# Designing a minibinder against Spx

A glutamate on a helix of the target, the regulatory protein Spx from Alphaproteobacteria, stood out at this site because it formed hydrogen bonds with the binder's backbone. The site also offered nonpolar side chains, a polar loop and further acidic residues. All structures and outcomes described here were computed, and none was measured.

Target sequence: MLTVYGLKTCDTTKKSLKWLERRDVPHRYLDVRADGVDIERLTLWAMEVGWEALMNRGSTTWRNLPDVIRENVTEDTALALMVENPTLIKRPVIEVENGLIVGFKPQQQRDLEAAIK

Starting minibinder, 73 residues: SARERRARLLADLREAVEKHLEREGLADEIAAFMAAFDRFLKENPDASLMAELEFIAAELERVYEEHRRRRRQ

Backbone model:
Amino acid sequence: MLTVYGLKTCDTTKKSLKWLERRDVPHRYLDVRADGVDIERLTLWAMEVGWEALMNRGSTTWRNLPDVIRENVTEDTALALMVENPTLIKRPVIEVENGLIVGFKPQQQRDLEAAIK
Amino acid sequence: SARERRARLLADLREAVEKHLEREGLADEIAAFMAAFDRFLKENPDASLMAELEFIAAELERVYEEHRRRRRQ
């Protein structure tokens, strides 16, 4: 069972959902703000791909962090920030049976294609 | 656990500040900074991580302003 985490207002999230629908791939959607993503799940994601791969550095929240903190972010700090500020999580995050796909650029699309075969 | 994650988070923040003050030649200010941070945490036990970061930024600014003032005398 595929699970897509994202925001309905995020163009990339919408693109990933349409991509799956077009291919008749069973999936569910969870909104990172409305449904939340708890620390336990974020920790599992970070173990799979690294917290750096999960961090949305384009976010206003990231850009507004004090320089001393942004320069010295650890995994614990990054995950705590993501729990409090879900817009810091890259979108979409797609849980597949044996992996995690973060984002939806061409490489992630190829990874997702391989996972659904 | 939540308590263990919180303890690690605070240790990370203290280390980041300590390294920063050392790099800036303000190692003598570390103890006073940490005392101020400890007071903030005691007075604000429910503070969010962002509130803690905002305190750190403001307190660092205060330390720099005081250091600059002393150097101009």

In the binder's helix 1, Arg5 and Arg8 formed salt bridges with target Glu40 and Asp76, respectively, while Asp12 hydrogen-bonded to target Thr74. The binder's helix 3 supplied nonpolar contacts, and its backbone at Leu49 and Met50 met that distinctive glutamate, Glu84. Every substitution below was made in the binder, on the best design so far.

## 1. Glutamate at position 48

Scoring glutamate in place of Ser48 suggested far poorer predicted binding. The serine, in the loop before helix 3, had only grazed target Glu84, and the variant could not be placed reliably on Spx. Repulsion between the glutamates was a plausible cause, though no dependable structure supported it.

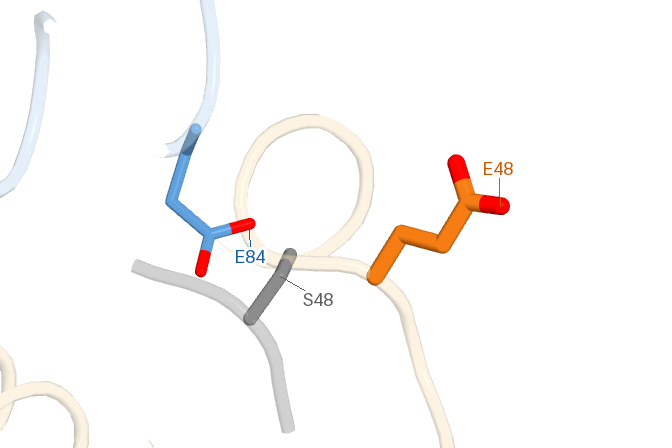
Glutamate in place of Ser48 with target Glu84, showing the old side chain in gray, the new in orange and the target's residue in blue. The close-ups each come from a single predicted structure, whose polar contacts are dashed; the discussion ignores those that don't recur across predictions.

## 2. Asparagine at position 48

With asparagine in place of Ser48, predicted affinity seemed higher than that of the starting design. Asparagine rested against target Glu84, which serine had scarcely reached. Its neutral amide probably added contact without bringing a like charge. The substitution was carried forward.

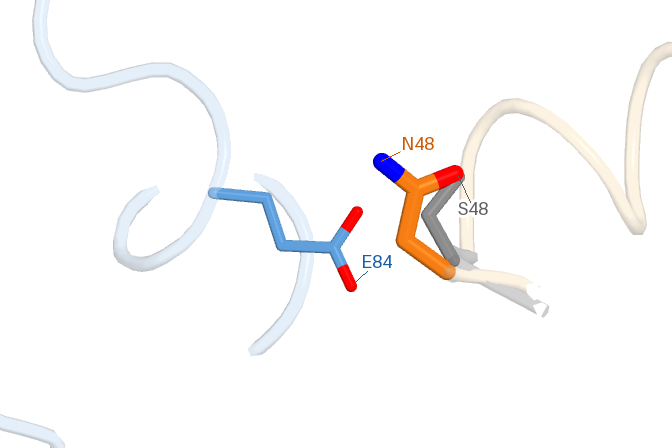
Asparagine in place of Ser48, with target Glu84.

## 3. Lysine at position 8

Lysine in place of Arg8 was predicted to be unfavorable for binding. Either helix 1 residue formed a salt bridge with target Asp76, but binder Ala16 lost contact with target Asn72 in the variant. Charge alone was apparently insufficient, and arginine's broad guanidinium group may have positioned the helix better.

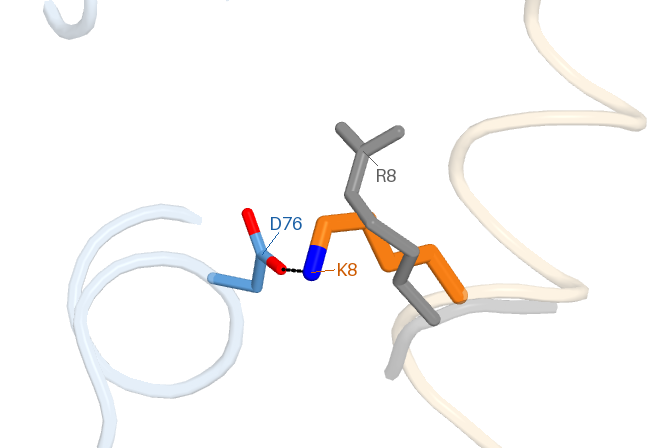
Lysine in place of Arg8, with target Asp76.

## 4. Lysine at 8 and threonine at 12

With lysine in place of Arg8 and threonine in place of Asp12, modelled binding went down. Lysine preserved the salt bridge to target Asp76. Threonine lacked aspartate's hydrogen bond to target Thr74 and only brushed the surface. That loss may have contributed, although this trial could not separate the substitutions.

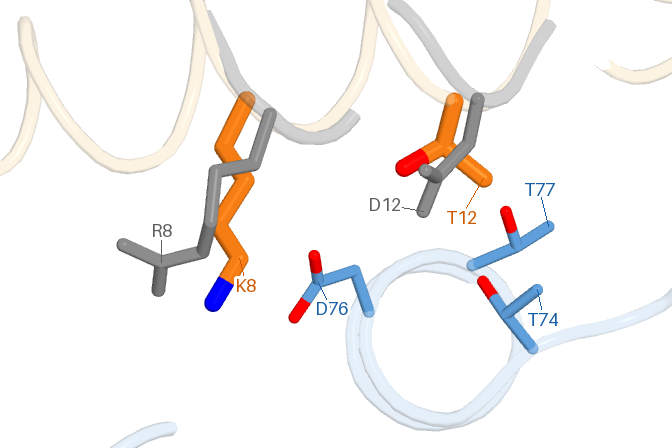
Threonine in place of Asp12 and lysine in place of Arg8, with target Thr74, Asp76 and Thr77.

## 5. Serine at 49 and isoleucine at 57

As long as it carried serine in place of Leu49 and isoleucine in place of Ala57, the binder was expected to fall far short of the best design so far. Leu49 had covered target Ala80 and Leu81, and Ala57 had met target Pro66. No trustworthy complex emerged for the variant. Serine may have removed needed nonpolar surface, isoleucine may have crowded the proline, or both.

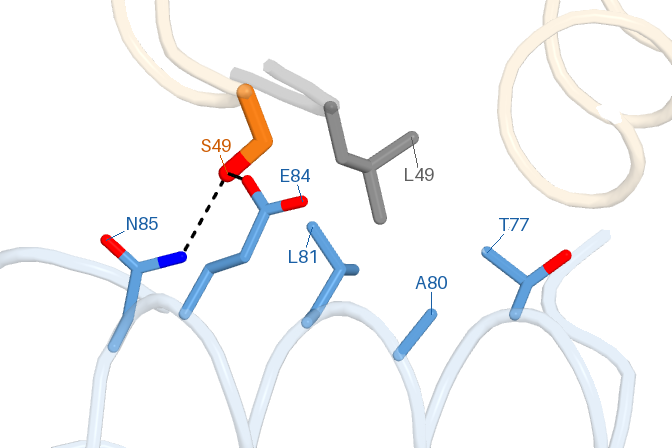
Serine in place of Leu49, with target Ala80, Leu81 and Glu84.

## 6. Histidine at position 12

The calculation for histidine in place of Asp12 suggested poorer binding. Histidine still lay against target Thr74 but made no hydrogen bond to it, and binder Leu9 lost contact with target Ala80. Simply touching the threonine seemed an inadequate replacement for aspartate's polar interaction.

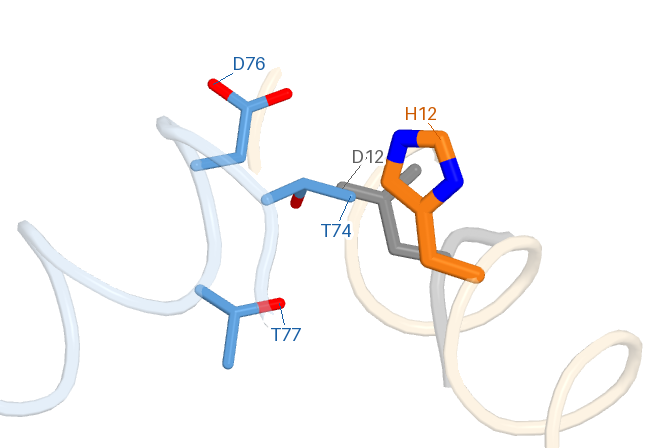
Histidine in place of Asp12, with target Thr74, Asp76 and Thr77.

## 7. Isoleucine at position 20

With isoleucine in place of His20, computed affinity appeared far lower than that of the best design so far. Contact with target Val68 survived. Further along helix 1, however, Asp12 lost its hydrogen bond and packing with target Thr74, and Ala16 left target Asn72. Exchanging a flat ring for a branched side chain may have disturbed how the helix sat.

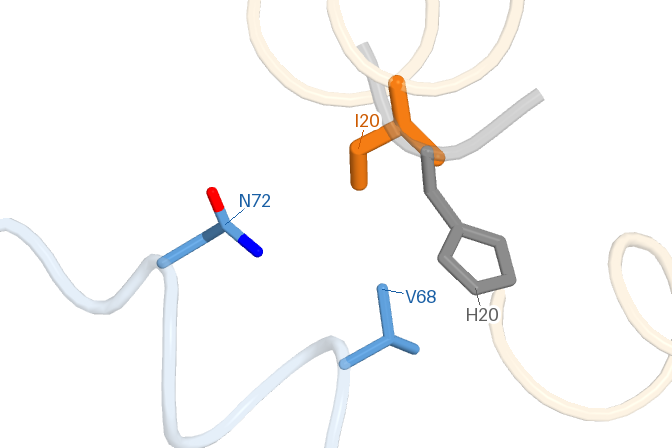
Isoleucine in place of His20, with target Val68 and Asn72.

## 8. Lysine at 5 and aspartate at 48

Lysine in place of Arg5, together with aspartate in place of Asn48, was predicted to be strongly unfavorable for binding. Lysine touched target Ile39, as arginine had. Aspartate stayed against target Glu84 but brought negative charge close to it. Repulsion would also fit trial 1, though the lysine's share remained unknown.

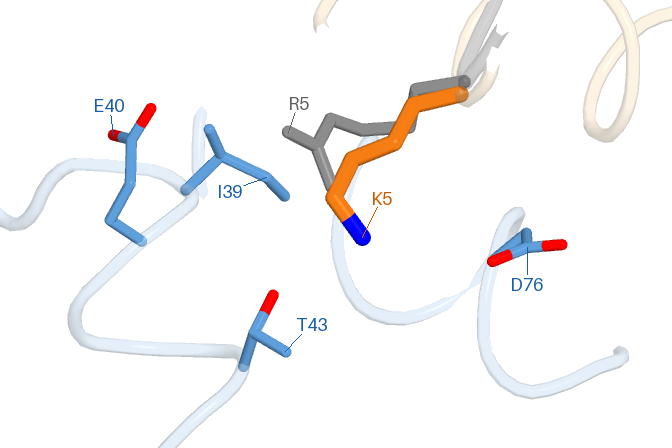
Lysine in place of Arg5, with target Ile39, Glu40, Thr43 and Asp76.

## 9. Tyrosine at 13 and glutamine at 48

With tyrosine in place of Leu13 and glutamine in place of Asn48, predicted binding went down sharply. Leucine had only skimmed target Ile69 and Thr77, whereas tyrosine pressed against both, reached Asn72 and hydrogen-bonded to Thr77. Glutamine kept the contact with target Glu84.

Elsewhere, binder Arg6 gained a salt bridge to Glu84, and binder Met50 reached target Thr61. Yet binder Leu9 left target Ala80, and binder Asp12 lost its hold on target Thr74. The new contacts apparently did not repay those displaced, but neither substitution could be blamed alone.

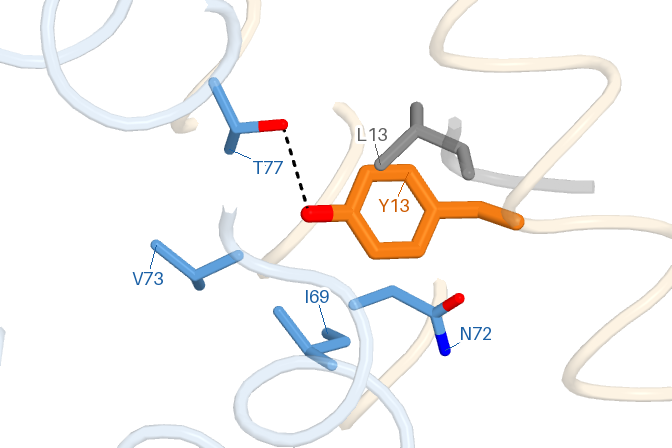
Tyrosine in place of Leu13, with target Ile69, Asn72, Val73 and Thr77.

## 10. Tyrosine at position 20

With tyrosine in place of His20, the binder was expected to track the best design so far closely. Tyrosine leaned on target Val68 just as histidine had. Set beside the isoleucine result, this suggested that a flat aromatic ring suited the position. Histidine was retained.

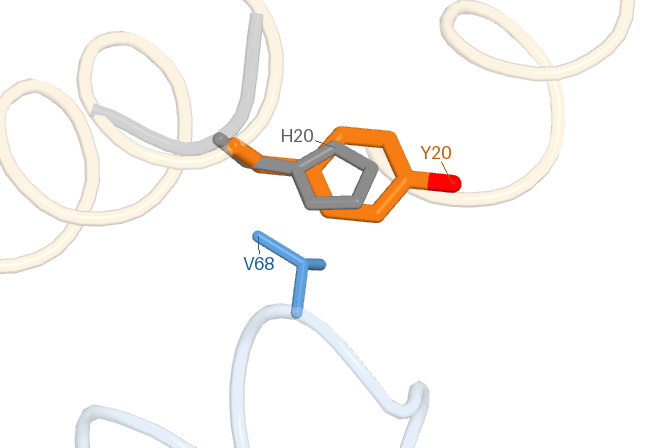
Tyrosine in place of His20, with target Val68.

## 11. Threonine at position 12

Modelling threonine in place of Asp12 on its own suggested poorer binding. The hydrogen bond to target Thr74 disappeared, leaving only glancing contact with Thr74 and Thr77, although binder Met50 gained contact with target Thr61. Threonine's hydroxyl, closer to the backbone than aspartate's oxygens, probably lacked the reach.

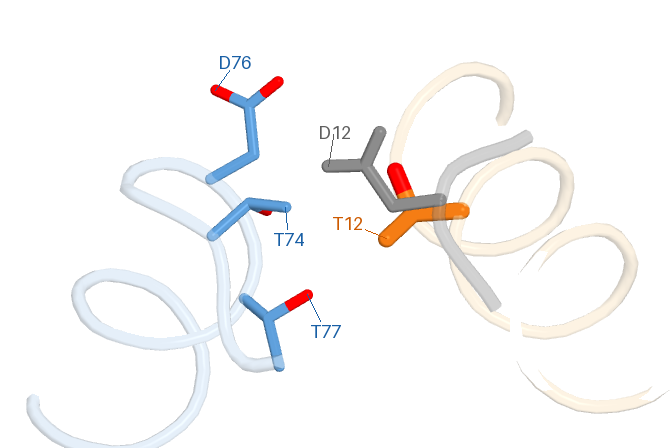
Threonine in place of Asp12, with target Thr74, Asp76 and Thr77.

## 12. Isoleucine at position 16

With isoleucine in place of Ala16, predicted affinity seemed about the same. The larger helix 1 side chain reached target Val68 as well as Asn72. In helix 3, however, Leu53 lost target Pro66 and Leu60 lost target Val68. The gain and losses may have cancelled, and alanine stayed.

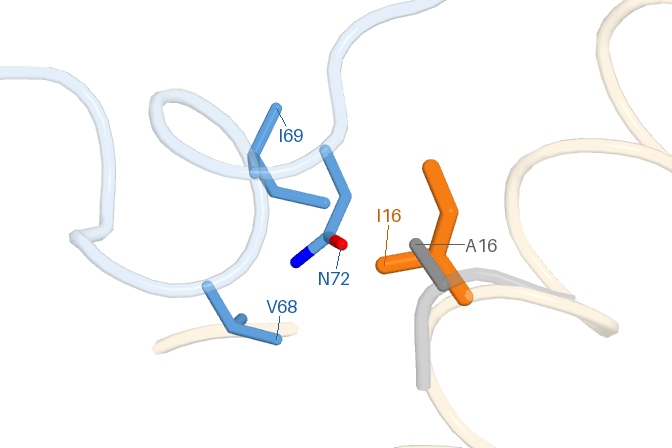
Isoleucine in place of Ala16, with target Val68, Ile69 and Asn72.

## 13. Isoleucine at position 53

Isoleucine in place of Leu53 was predicted to be highly favorable for binding. Both isomers, in helix 3, nestled against target Pro66 and Ile69, so the contacts did not explain the large gain. Branching nearer the backbone may have fitted this nonpolar patch more closely. Ile53 joined Asn48 in the best design so far.

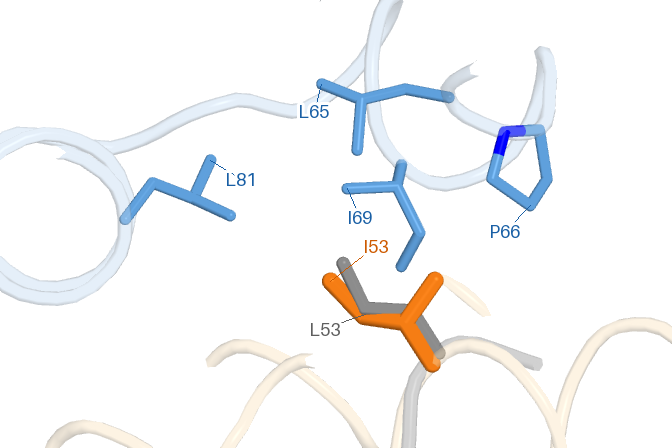
Isoleucine in place of Leu53, with target Leu65, Pro66, Ile69 and Leu81.

## 14. Asparagine at 12 and threonine at 17

With asparagine in place of Asp12 and threonine in place of Val17, computed binding went down. Asparagine kept the hydrogen bond to target Thr74 and removed a like charge near target Asp76. Threonine, like valine, hardly met target Val68, while binder Met50 lost a contact with target Asn85. The contacts at the edited positions did not account for the decline, and either substitution could have caused it.

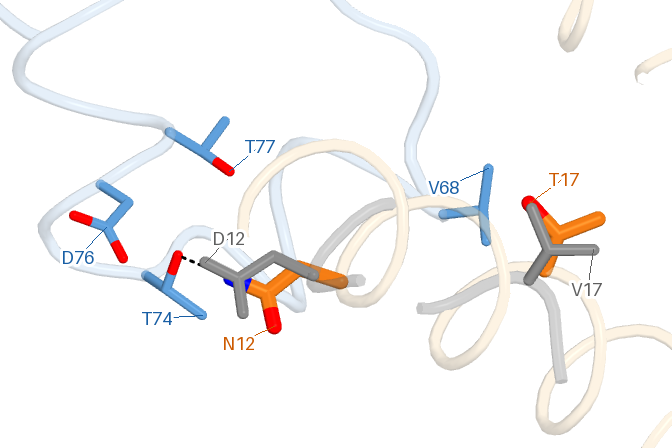
Asparagine in place of Asp12 and threonine in place of Val17, with target Val68, Thr74, Asp76 and Thr77.

## 15. Valine at position 56

As long as it carried valine in place of Ile56, the binder was expected to underperform the best design so far. This helix 3 isoleucine had lightly touched target Val68 and Ile69, and valine grazed only Val68. Binder Leu9 gained target Asp76, while binder Met50 gained target Leu81 and lost Asn85. These scattered changes suggested an indirect effect on helix packing.

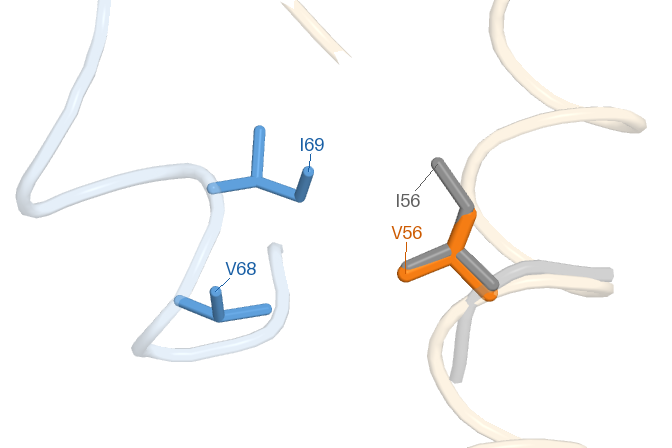
Valine in place of Ile56, with target Val68 and Ile69.

## 16. Leucine at position 12

Scoring leucine in place of Asp12 suggested far poorer predicted binding. Leucine could not hydrogen-bond through its side chain and made only faint contact with target Thr74, Asp76 and Thr77. Binder Met50 also lost target Asn85. A hydrocarbon seemed badly matched to this polar patch, even though it removed the like charge beside Asp76.

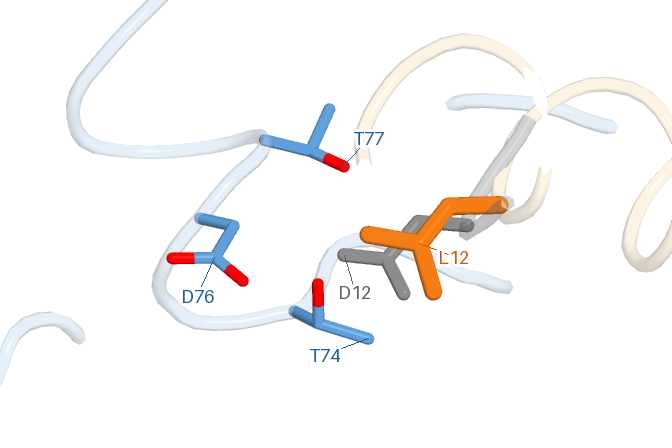
Leucine in place of Asp12, with target Thr74, Asp76 and Thr77.

## 17. Leucine at position 56

With leucine in place of Ile56, modelled affinity appeared lower. The light touches on target Val68 and Ile69 gave way to no lasting contact, and binder Met50 again lost target Asn85. Together with the valine result, this suggested that isoleucine's particular shape supported the interface from behind.

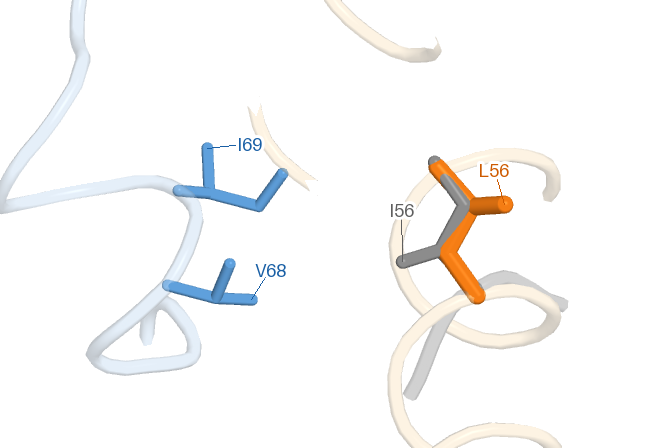
Leucine in place of Ile56, with target Val68 and Ile69.

## 18. Valine at 9 and arginine at 24

Valine in place of Leu9, together with arginine in place of Glu24, was predicted to be favorable for binding. Leucine had rested on target Thr77 and Ala80, whereas valine met Asp76. Position 24, also in helix 1, had no persistent target contact before or after. The smaller valine may have fitted better, or the charge reversal may have suited the acidic site from a distance. Neither was tested alone, and both were carried forward.

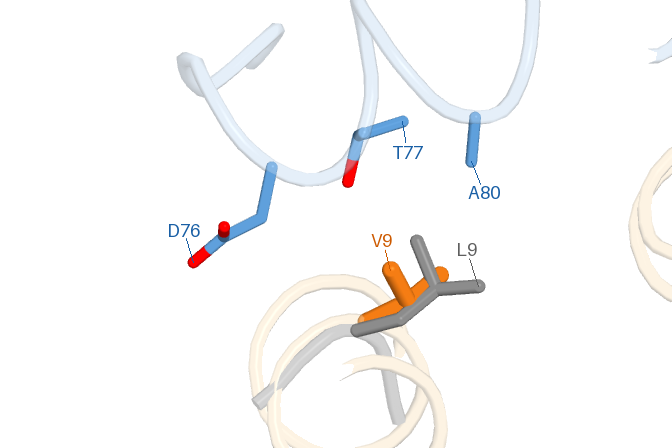
Valine in place of Leu9, with target Asp76, Thr77 and Ala80.

## 19. Tyrosine at position 20 in a new background

With tyrosine in place of His20 in the updated design, predicted binding stayed about level. Histidine had contacted target Val68, while tyrosine also reached Asp67 and Glu71. Binder Arg23 and Arg24 gained salt bridges to Glu71, and binder Asp12 met target Thr77. The added contacts brought no clear benefit, perhaps because polar groups must shed water to pair. Histidine was kept.

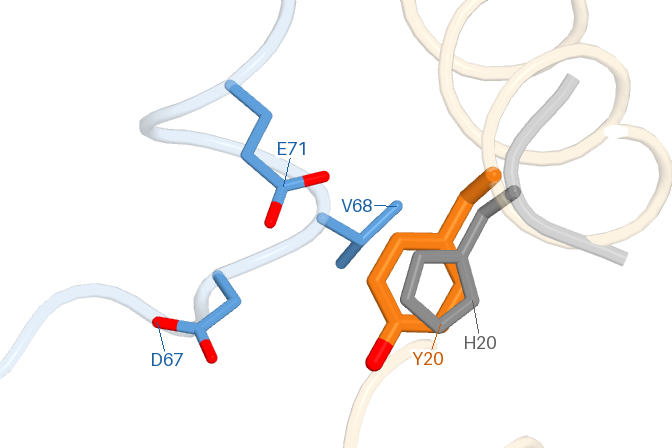
Tyrosine in place of His20, with target Asp67, Val68 and Glu71.

## The resulting design and what Spx wanted

The best design overall came from trial 18 and carried Val9, Arg24, Asn48 and Ile53. It was predicted to bind far better than the starting design, with a confidently modelled interface.

Final sequence: SARERRARVLADLREAVEKHLERRGLADEIAAFMAAFDRFLKENPDANLMAEIEFIAAELERVYEEHRRRRRQ

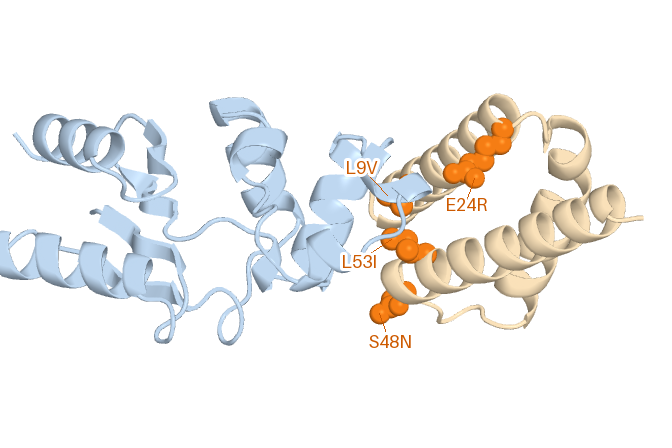
The whole final complex, with Spx in pale blue, the binder in pale orange and the side chains that differ from the start as orange spheres.

Along the binder's helix 1, the predictions favored arginine over lysine at position 8, facing target Asp76, and aspartate at position 12, hydrogen-bonded to target Thr74 despite the nearby like charge. They favored a ring, histidine or tyrosine, at position 20 against target Val68. Binder Arg5 paired with target Glu40 in the final model, while Val9 and Arg24 were supported only as a pair.

In the binder's loop and helix 3, the predictions favored neutral asparagine at 48 beside target Glu84, isoleucine at 53 against target Pro66 and Ile69, and isoleucine at 56. Binder Leu49 and Met50 supplied nonpolar packing and backbone hydrogen bonds to Glu84, with Ala57 and Leu60 completing that face.

The predictions argued against acidic residues at 48, nonpolar or poorly reaching side chains at 12, and isoleucine at 20. Extra contacts alone were no guarantee of stronger predicted binding, and the largest gain came from reshaping a side chain that kept the same partners.